Mutating a nanobody against a PPOX class F420-dependent oxidoreductase

The starting design is a 125-residue nanobody that sits against a helix of its target, a PPOX class F420-dependent oxidoreductase from Chloroflexota, while its CDR3 loop reaches toward nearby strands and loops. All structures and binding changes here are computed predictions, not laboratory measurements.

Target sequence: MSNQPAFQNLNGHQYMALTTYRRSGAGVPTAVWFAQEGDRLFIVTADGSGKVKRIRNNAGVHVAPSDARGRVLGAEAAGAARVLPPAEATHADACLTRKYGFQKRVFDLMGRLSRSKRVVLEVAPASSQ

Starting nanobody: QVQLVESGGGSVQAGGSLRLSCAASGTIRSLAVVGWFRQAPGKEREGVAALLIRKGITYYADSVKGRFTVSLDNAKNTVYLQMNSLKPEDTALYYCAAMRRSEFEEVSEQQFQYWGQGTQVTVSA

Folding the sequences together gives this model.
């Protein structure tokens, strides 16, 4: 009965709704790509995005499987998010490339040609109470 | 909402050429990327080529690199896929797809939102 991997609610799904929180406590859901490895989720997004700003202020998040538009398709799970330092980001980015293939490679090319900075987020299981 | 309509499919012998067209209902320059995808019977849909509209930069799947060329005709508001040296393995339903320009926090920043209905390409031995 040892550990099952976290975030089994996301198994087999292409997208998730990642809910991040304002200082007020209001949740802001966004649909994102994610790659799952062990107990961790990896997300690539723009450094200037509101989700990144919210995570830097409040690491608590919720994740639920969704369609591409963010309509929730299953159970929600709590997590803790952080922005990965560059040393950890390369492996996490490779996980995303393995899952999303051609579309991810196009997305990466767009990022290299733009002035916007991209970051990789990691979501870990929420700490025990 | 942008509508995409493919045309130019057909049957051709191996070694032949076809040019597919993707006409858009809105201005193609307002899109970030136009891509071509294909799906053979019983297989998963796969990406073939992409054109980053603003920079004019192209990207190709390894299986078609050197044989296929994607281009834009601004005057006709149309993206083309020129397919040369066609092989039976290129037989598939070909889709045009587009990614719109997005701002931070938009759901669509990471995916193609608009898809055509497809045009059939059949390459006989």
């Amino acid at each position: 009965m040892s550990n099952q991997p976290a975030f089994q609610n996301l198994n087999g799904h292409q997208y998730m709704a990642l809910t991040t929180y304002r200082r007020s406590g209001a949740g802001v859901p966004t649909a994102v790509w994610f790659a799952q490895e062990g107990d961790r989720l990896f997300i690539v997004t723009a450094d200037g995005s509101g989700k990144v700003k919210r995570i830097r202020n409040n690491a608590g998040v919720h994740v639920a499987p969704s369609d591409a538009r963010g309509r929730v398709l299953g159970a929600e799970a709590a997590g803790a998010a952080r922005v990965l330092p560059p040393a950890e980001a390369t492996h996490a980015d490779a996980c995303l490339t393995r899952k999303y293939g051609f579309q991810k490679r196009v997305f990466d090319l767009m990022g290299r040609l733009s002035r916007s900075k991209r970051v990789v987020l990691e979501v870990a299981p929420a700490s025990s109470q | 909402q942008v509508q995409l309509v493919e045309s130019g499919g057909g049957s051709v012998q191996a070694g032949g050429s076809l040019r597919l067209s993707c006409a858009a209902s809105g201005t193609i320059r307002s899109l970030a990327v136009v891509g071509w995808f294909r799906q053979a019977p019983g297989k998963e849909r796969e990406g073939v080529a992409a054109l980053l509209i603003r920079k004019g930069i192209t990207y190709y799947a390894d299986s078609v690199k050197g044989r296929f060329t994607v281009s834009l005709d601004n005057a006709k508001n149309t993206v083309y896929l020129q397919m040369n040296s066609l092989k039976p393995e290129d037989t598939a339903l070909y889709y045009c797809a587009a990614m719109r320009r997005s701002e931070f926090e938009e759901v669509s920043e990471q995916q193609f939102q608009y898809w055509g209905q497809g045009t059939q390409v059949t390459v006989s031995a």

Numbering runs sequentially along each chain, not by an antibody scheme. The binder's Val33, Phe37, Ala50, Leu52, Ile57, Tyr59, Met99 and Phe112 cover the largely hydrophobic helical stretch from target Phe102 to Leu113. In CDR3, Gln110 hydrogen-bonds to the backbone of target Trp33 and Val44, and the binder's Gln111 bonds to target Tyr15. This design is our first baseline.

With K55Y in CDR2, does the binder become less sticky? No, it is predicted to be about equally sticky. Lys55 only grazes target Leu113, whereas tyrosine rests against it. The extra contact brings no clear benefit, so the baseline stays.

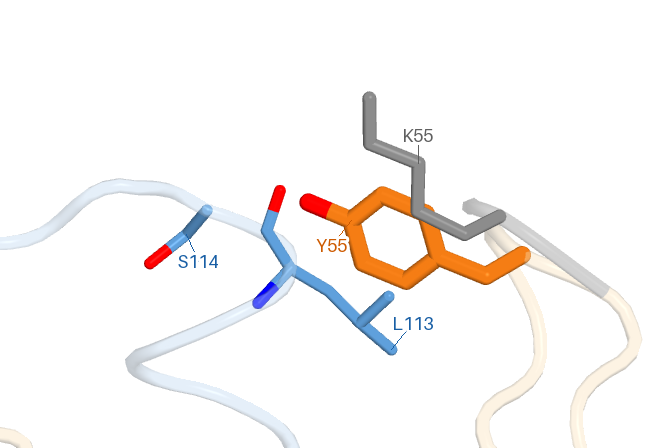
K55Y near target Leu113 and Ser114, with the old side chain gray, the new one orange and target residues blue. Each close-up shows one of several predicted models, with close polar atoms joined by dashes; some don't hold up in repeat predictions, and the text doesn't count them.

Would you expect S108D, in CDR3, to make a stronger or weaker binder? Neither; predicted binding is comparable. Ser108 has no steady partner, while aspartate hydrogen-bonds to target Thr45 and forms a salt bridge with target Lys51. The cost of stripping water from the charge may cancel those gains. We keep the baseline.

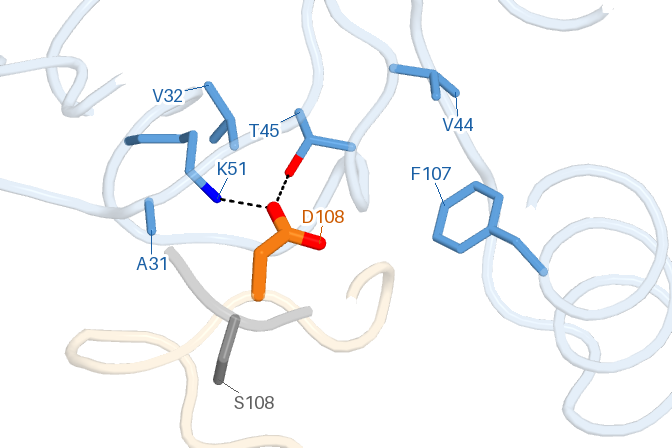
S108D near target Val44, Thr45 and Lys51, with the old binder laid onto the new pose.

What happens when the binder carries Y59G in CDR2 together with Q110L? Predicted binding deteriorates. Glycine gives up Tyr59's contact with target Phe102 and Arg105. Leucine loses Gln110's bonds to the target backbone and, in a shifted pose, meets target Gln103, Val106 and Phe107. Either mutation could be responsible, and the candidate is dropped.

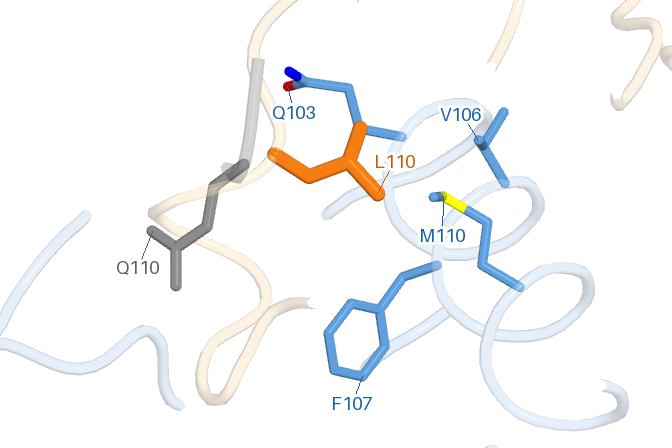
Q110L near target Gln103, Val106 and Phe107, with the old binder laid onto the new pose.

Does pairing S108D with Q110L make the binder less sticky? Yes, it is modelled as less sticky. Asp108 finds no steady partner this time, and Leu110 lies against target Trp33 and Phe107 without glutamine's hydrogen bonds. Since S108D alone is neutral, Q110L seems the costly mutation in this setting. The baseline stands.

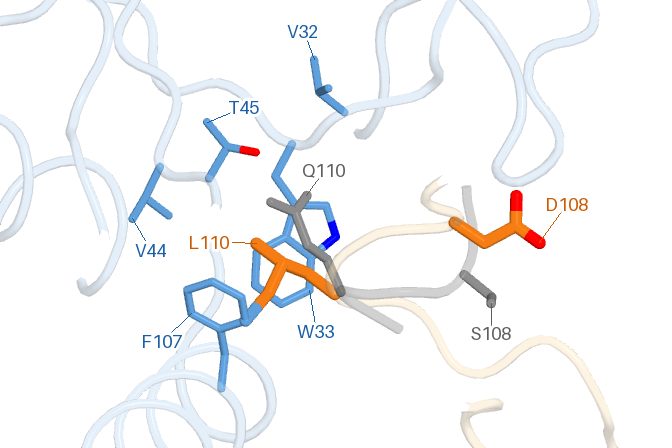
Q110L and S108D near target Trp33, Val44, Thr45 and Phe107.

If F104W is made in CDR3, is the result stronger or weaker? Neither; the prediction is much as before. Neither the old ring nor the larger one holds a steady contact with the target, so the added bulk apparently goes unused. Phe104 stays.

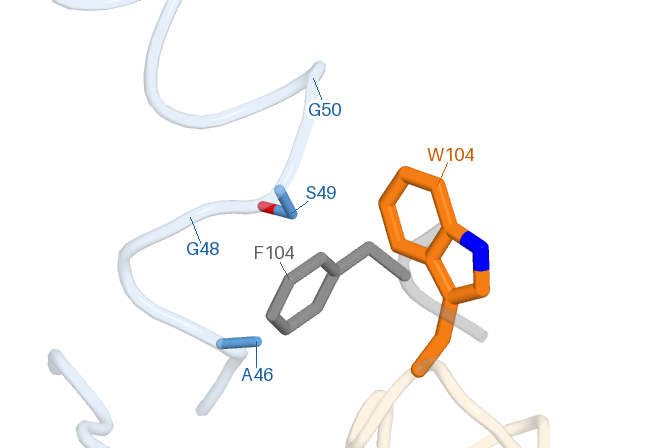
F104W near target Ala46, Ser49 and Gly50.

What happens to binding with E109Y and Q110L together? It is predicted to improve. Glu109 only skims target Phe107, but tyrosine settles among target Tyr15, Ala31, Trp33 and Ala68, hydrogen-bonding to the backbone of the last. Leu110 trades glutamine's bonds for nonpolar contact with target Trp33, Val106 and Phe107.

The pose shifts, and the binder's Ser108 now touches target Val32, pairs backbone to backbone with target Trp33 and bonds to target Thr45. Leucine may suit this rearranged loop better than the original one, though neither mutation is tested alone. The pair becomes the baseline.

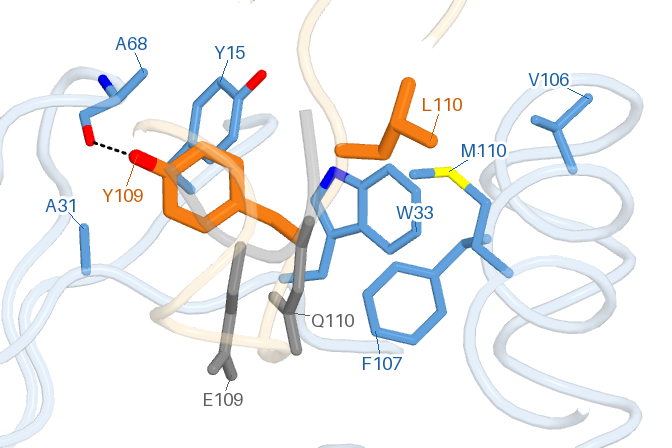
Q110L and E109Y near target Tyr15, Trp33, Ala68 and Phe107.

Is the binder less sticky with A50P in CDR2? Yes, far less, by prediction. Proline touches target Phe102 and Val106 just as alanine does, so the contacts do not explain the loss. Its ring and missing backbone NH may strain the nanobody's own strand. We keep alanine.

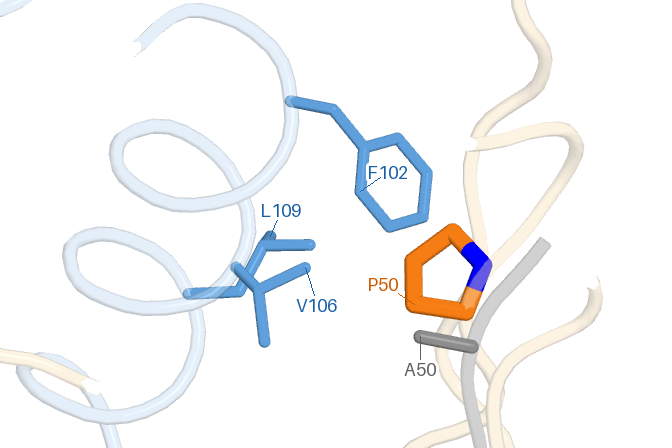
A50P near target Phe102, Val106 and Leu109.

Would Y59G on its own give a stronger or weaker binder? A far weaker one is predicted. Tyr59 leans on target Phe102 and Arg105, while glycine scarcely reaches the helix, and the binder's Phe37 also loses target Phe102. A new salt bridge from binder Asp62 to target Arg105 does not compensate, suggesting that the ring's broad surface matters. Tyrosine stays.

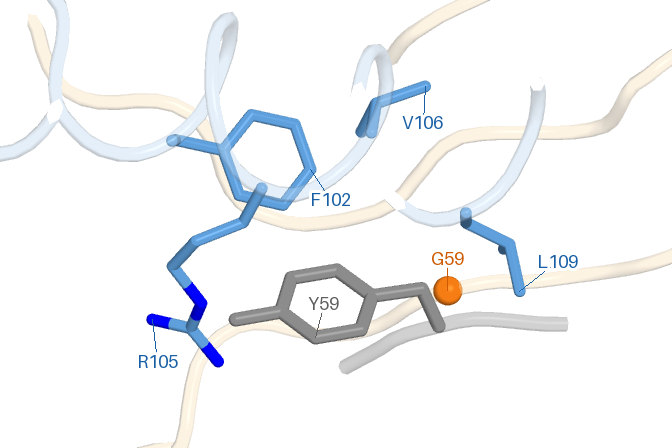
Y59G near target Phe102, Arg105 and Leu109.

What does F104D do to binding? It improves in the prediction. In the current baseline Phe104 touches target Phe107, whereas aspartate has no steady contact. The binder's Glu106, however, gains contact with target Ser49 and a hydrogen bond to the backbone of target Gly50. The benefit may be indirect, coming from how CDR3 settles. F104D joins the baseline.

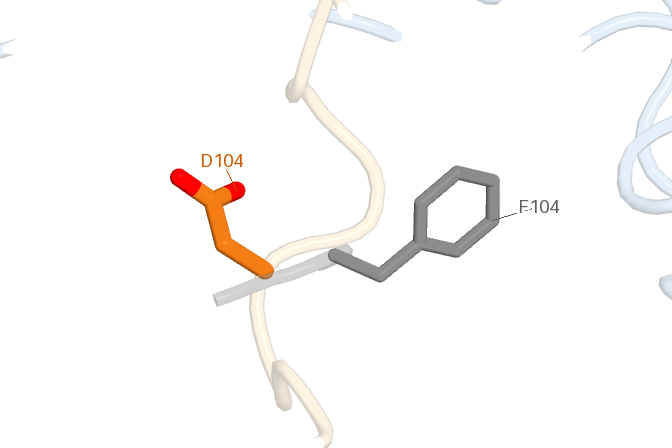
F104D, with the old binder laid onto the new pose and no target residue close enough to draw.

Do L52M in CDR2 and S108E together make the binder less sticky? Yes, modelled binding falls sharply. Methionine keeps Leu52's contacts with target Leu109 and Met110. Glutamate bonds to target Thr45 and the backbone of target Ala46, but loses serine's hold on target Val32, Trp33 and Lys51. The longer side chain may crowd this site, although the two mutations are not separated. Neither is kept.

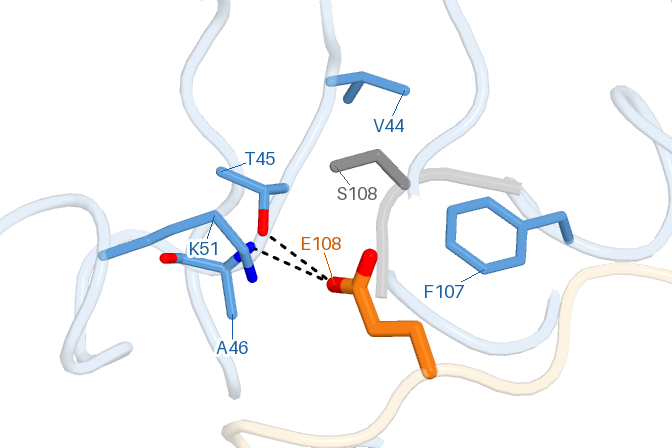
S108E near target Thr45, Ala46 and Lys51, with the old binder laid onto the new pose.

Would you call a candidate with M99V, early in CDR3, stronger or weaker? Stronger, as computed. Met99 only brushes target Met110, and valine has no steady contact. Elsewhere, binder Val33, Lys55 and Leu110 gain contact with target Val106, Leu113 and Met110 respectively, though binder Leu110 leaves target Gln103. Perhaps the smaller residue lets its neighbors close in on the helix. M99V is carried forward.

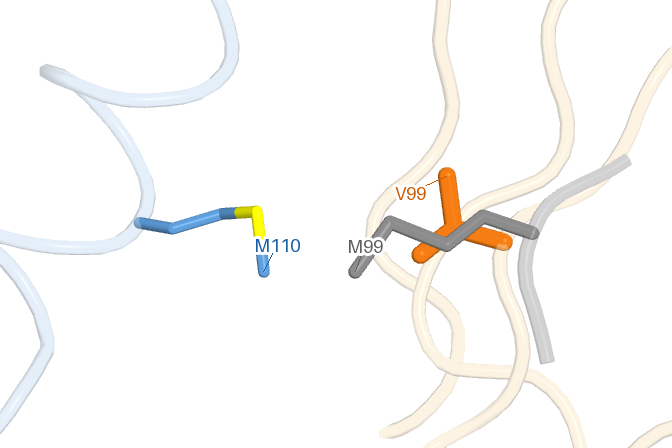
M99V near target Met110.

With S108I and L110D, does the binder become less sticky? Yes, it is predicted to be much less sticky. Isoleucine loses Ser108's hydrogen-bond network and only grazes target Phe107. Aspartate bonds to target Tyr15 but abandons leucine's nonpolar partners, and the pose shifts. Each mutation plausibly mismatches its site, one removing a hydroxyl and the other bringing charge to a greasy patch. The baseline holds.

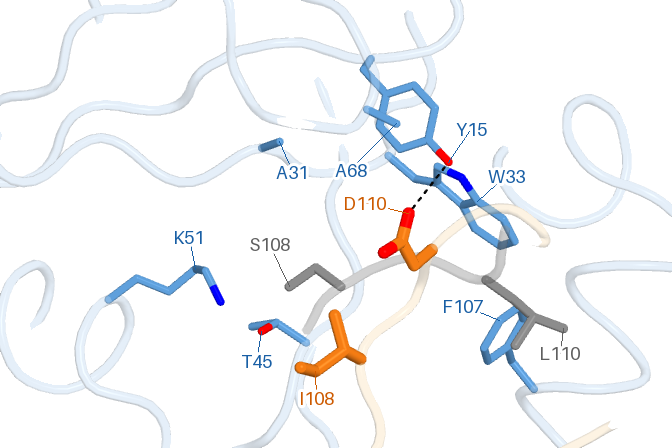
L110D and S108I near target Tyr15, Trp33, Thr45 and Phe107.

If L52N is made, is the binder stronger or weaker? Far weaker, in the prediction. Leu52 nestles against target Leu109 and Met110, while asparagine hardly reaches the latter, which binder Leu110 also loses. A polar amide seems a poor substitute on this oily surface, despite its similar size. We keep leucine.

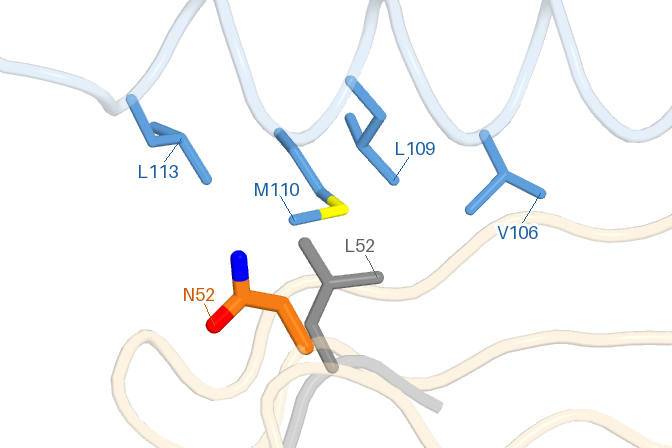
L52N near target Val106, Leu109 and Met110.

What happens when the same position carries L52G? Predicted binding deteriorates, though less severely. Glycine gives up the same helix contacts, and binder Leu110 again loses target Met110. An empty space may cost less than a poorly matched polar group, but leucine beats both and stays.

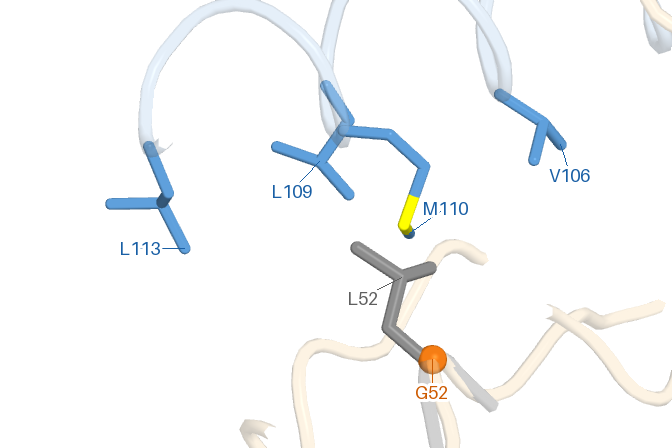
L52G near target Val106, Leu109 and Met110.

Is a candidate with A32S in CDR1 and L110F less sticky? Yes, the computed loss is large. Serine loses Ala32's faint touch on target Met110. Phenylalanine keeps all of Leu110's partners and adds target Gln103, while binder Val33 loses target Val106. The ring may be too bulky, but the contacts do not settle which mutation is to blame. Both are dropped.

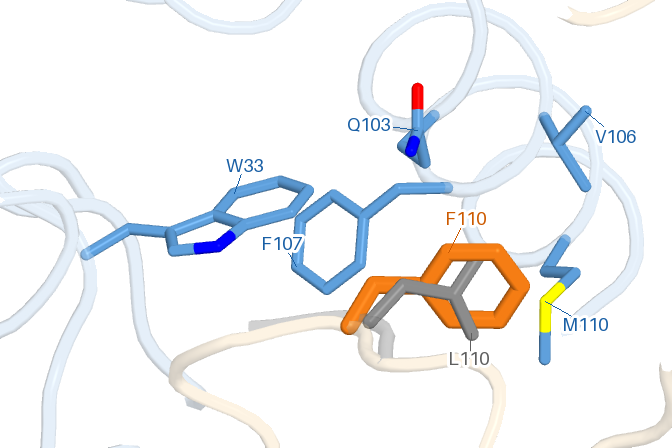
L110F near target Trp33, Gln103, Val106, Phe107 and Met110.

Would K55A give a stronger or weaker binder? Neither; modelled binding is comparable. Lys55 now rests on target Leu113, and alanine nearly loses that contact. With tyrosine also neutral earlier, this position appears to contribute little. The baseline is unchanged.

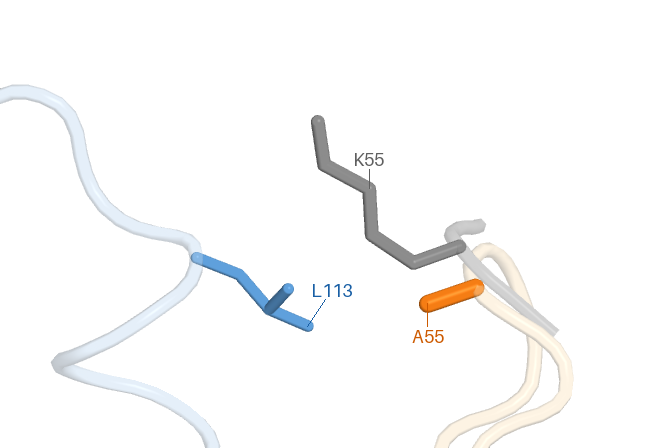
K55A near target Leu113.

What happens to binding with Y109F? It is predicted to stay level. Phenylalanine loses the hydrogen bond to the backbone of target Ala68 but still fits among target Tyr15, Ala31, Trp33 and Ala68. The ring therefore seems to matter more than its hydroxyl. Tyr109 remains.

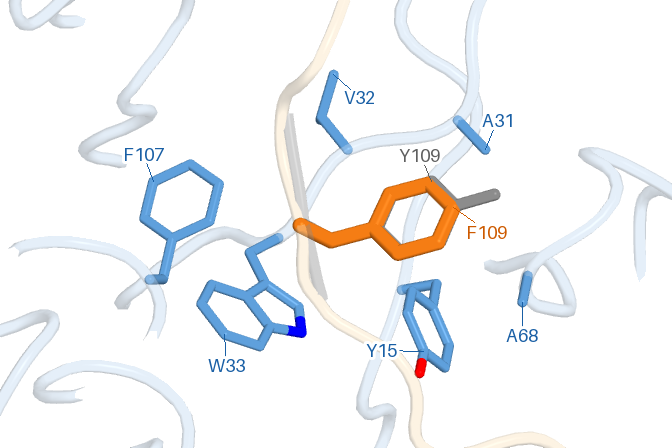
Y109F near target Tyr15, Ala31, Trp33 and Ala68.

Does E106Y in CDR3 make the binder less sticky? No, it is computed to be about as sticky. Glu106 bonds to the backbone of target Gly50 and forms a salt bridge with target Lys51. Tyrosine instead lies against target Met110, with its own backbone bonding to target Arg118. One set of contacts may offset the other, and we keep glutamate.

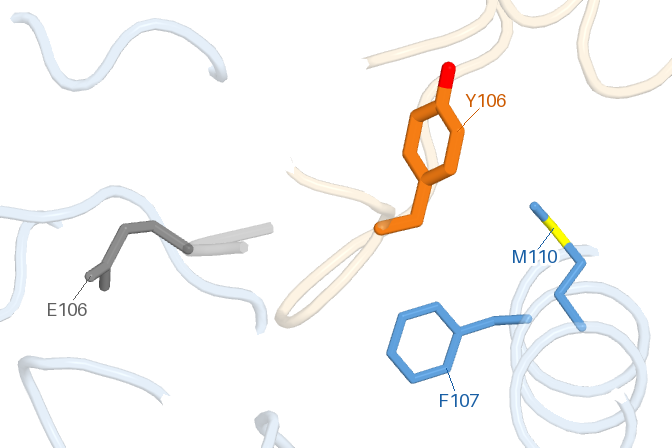
E106Y near target Phe107 and Met110, with the old binder laid onto the new pose.

The best design overall carries M99V, F104D, E109Y and Q110L. It is predicted to bind far better than the starting nanobody, and its interface is modelled with confidence.

Final nanobody: QVQLVESGGGSVQAGGSLRLSCAASGTIRSLAVVGWFRQAPGKEREGVAALLIRKGITYYADSVKGRFTVSLDNAKNTVYLQMNSLKPEDTALYYCAAVRRSEDEEVSYLQFQYWGQGTQVTVSA

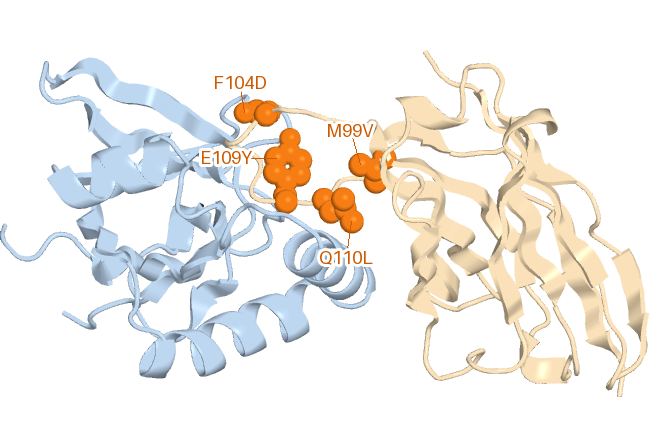
The whole final complex, with the target pale blue, the binder pale orange and the mutated side chains as orange spheres.

So what does this target want from a binder? Along the target helix, the predictions favor a close, largely nonpolar cover: a small alanine at binder position 50, a hydrophobic leucine at 52 and an aromatic tyrosine at 59. In CDR3 they favor a small, hydrogen-bonding serine at 108 beside the target's strands, an aromatic ring at 109 near target Tyr15 and Trp33, and, together with that ring, a leucine at 110 spanning target Trp33 and the helix.

Valine at binder position 99 and aspartate at 104 seem to help indirectly, while 55 and 106 tolerate the replacements tried. The predictions argue against proline at 50, asparagine at 52 and glycine at 52 or 59. Less certainly, because these come in pairs, they also argue against glutamate or isoleucine at 108 and aspartate or phenylalanine at 110.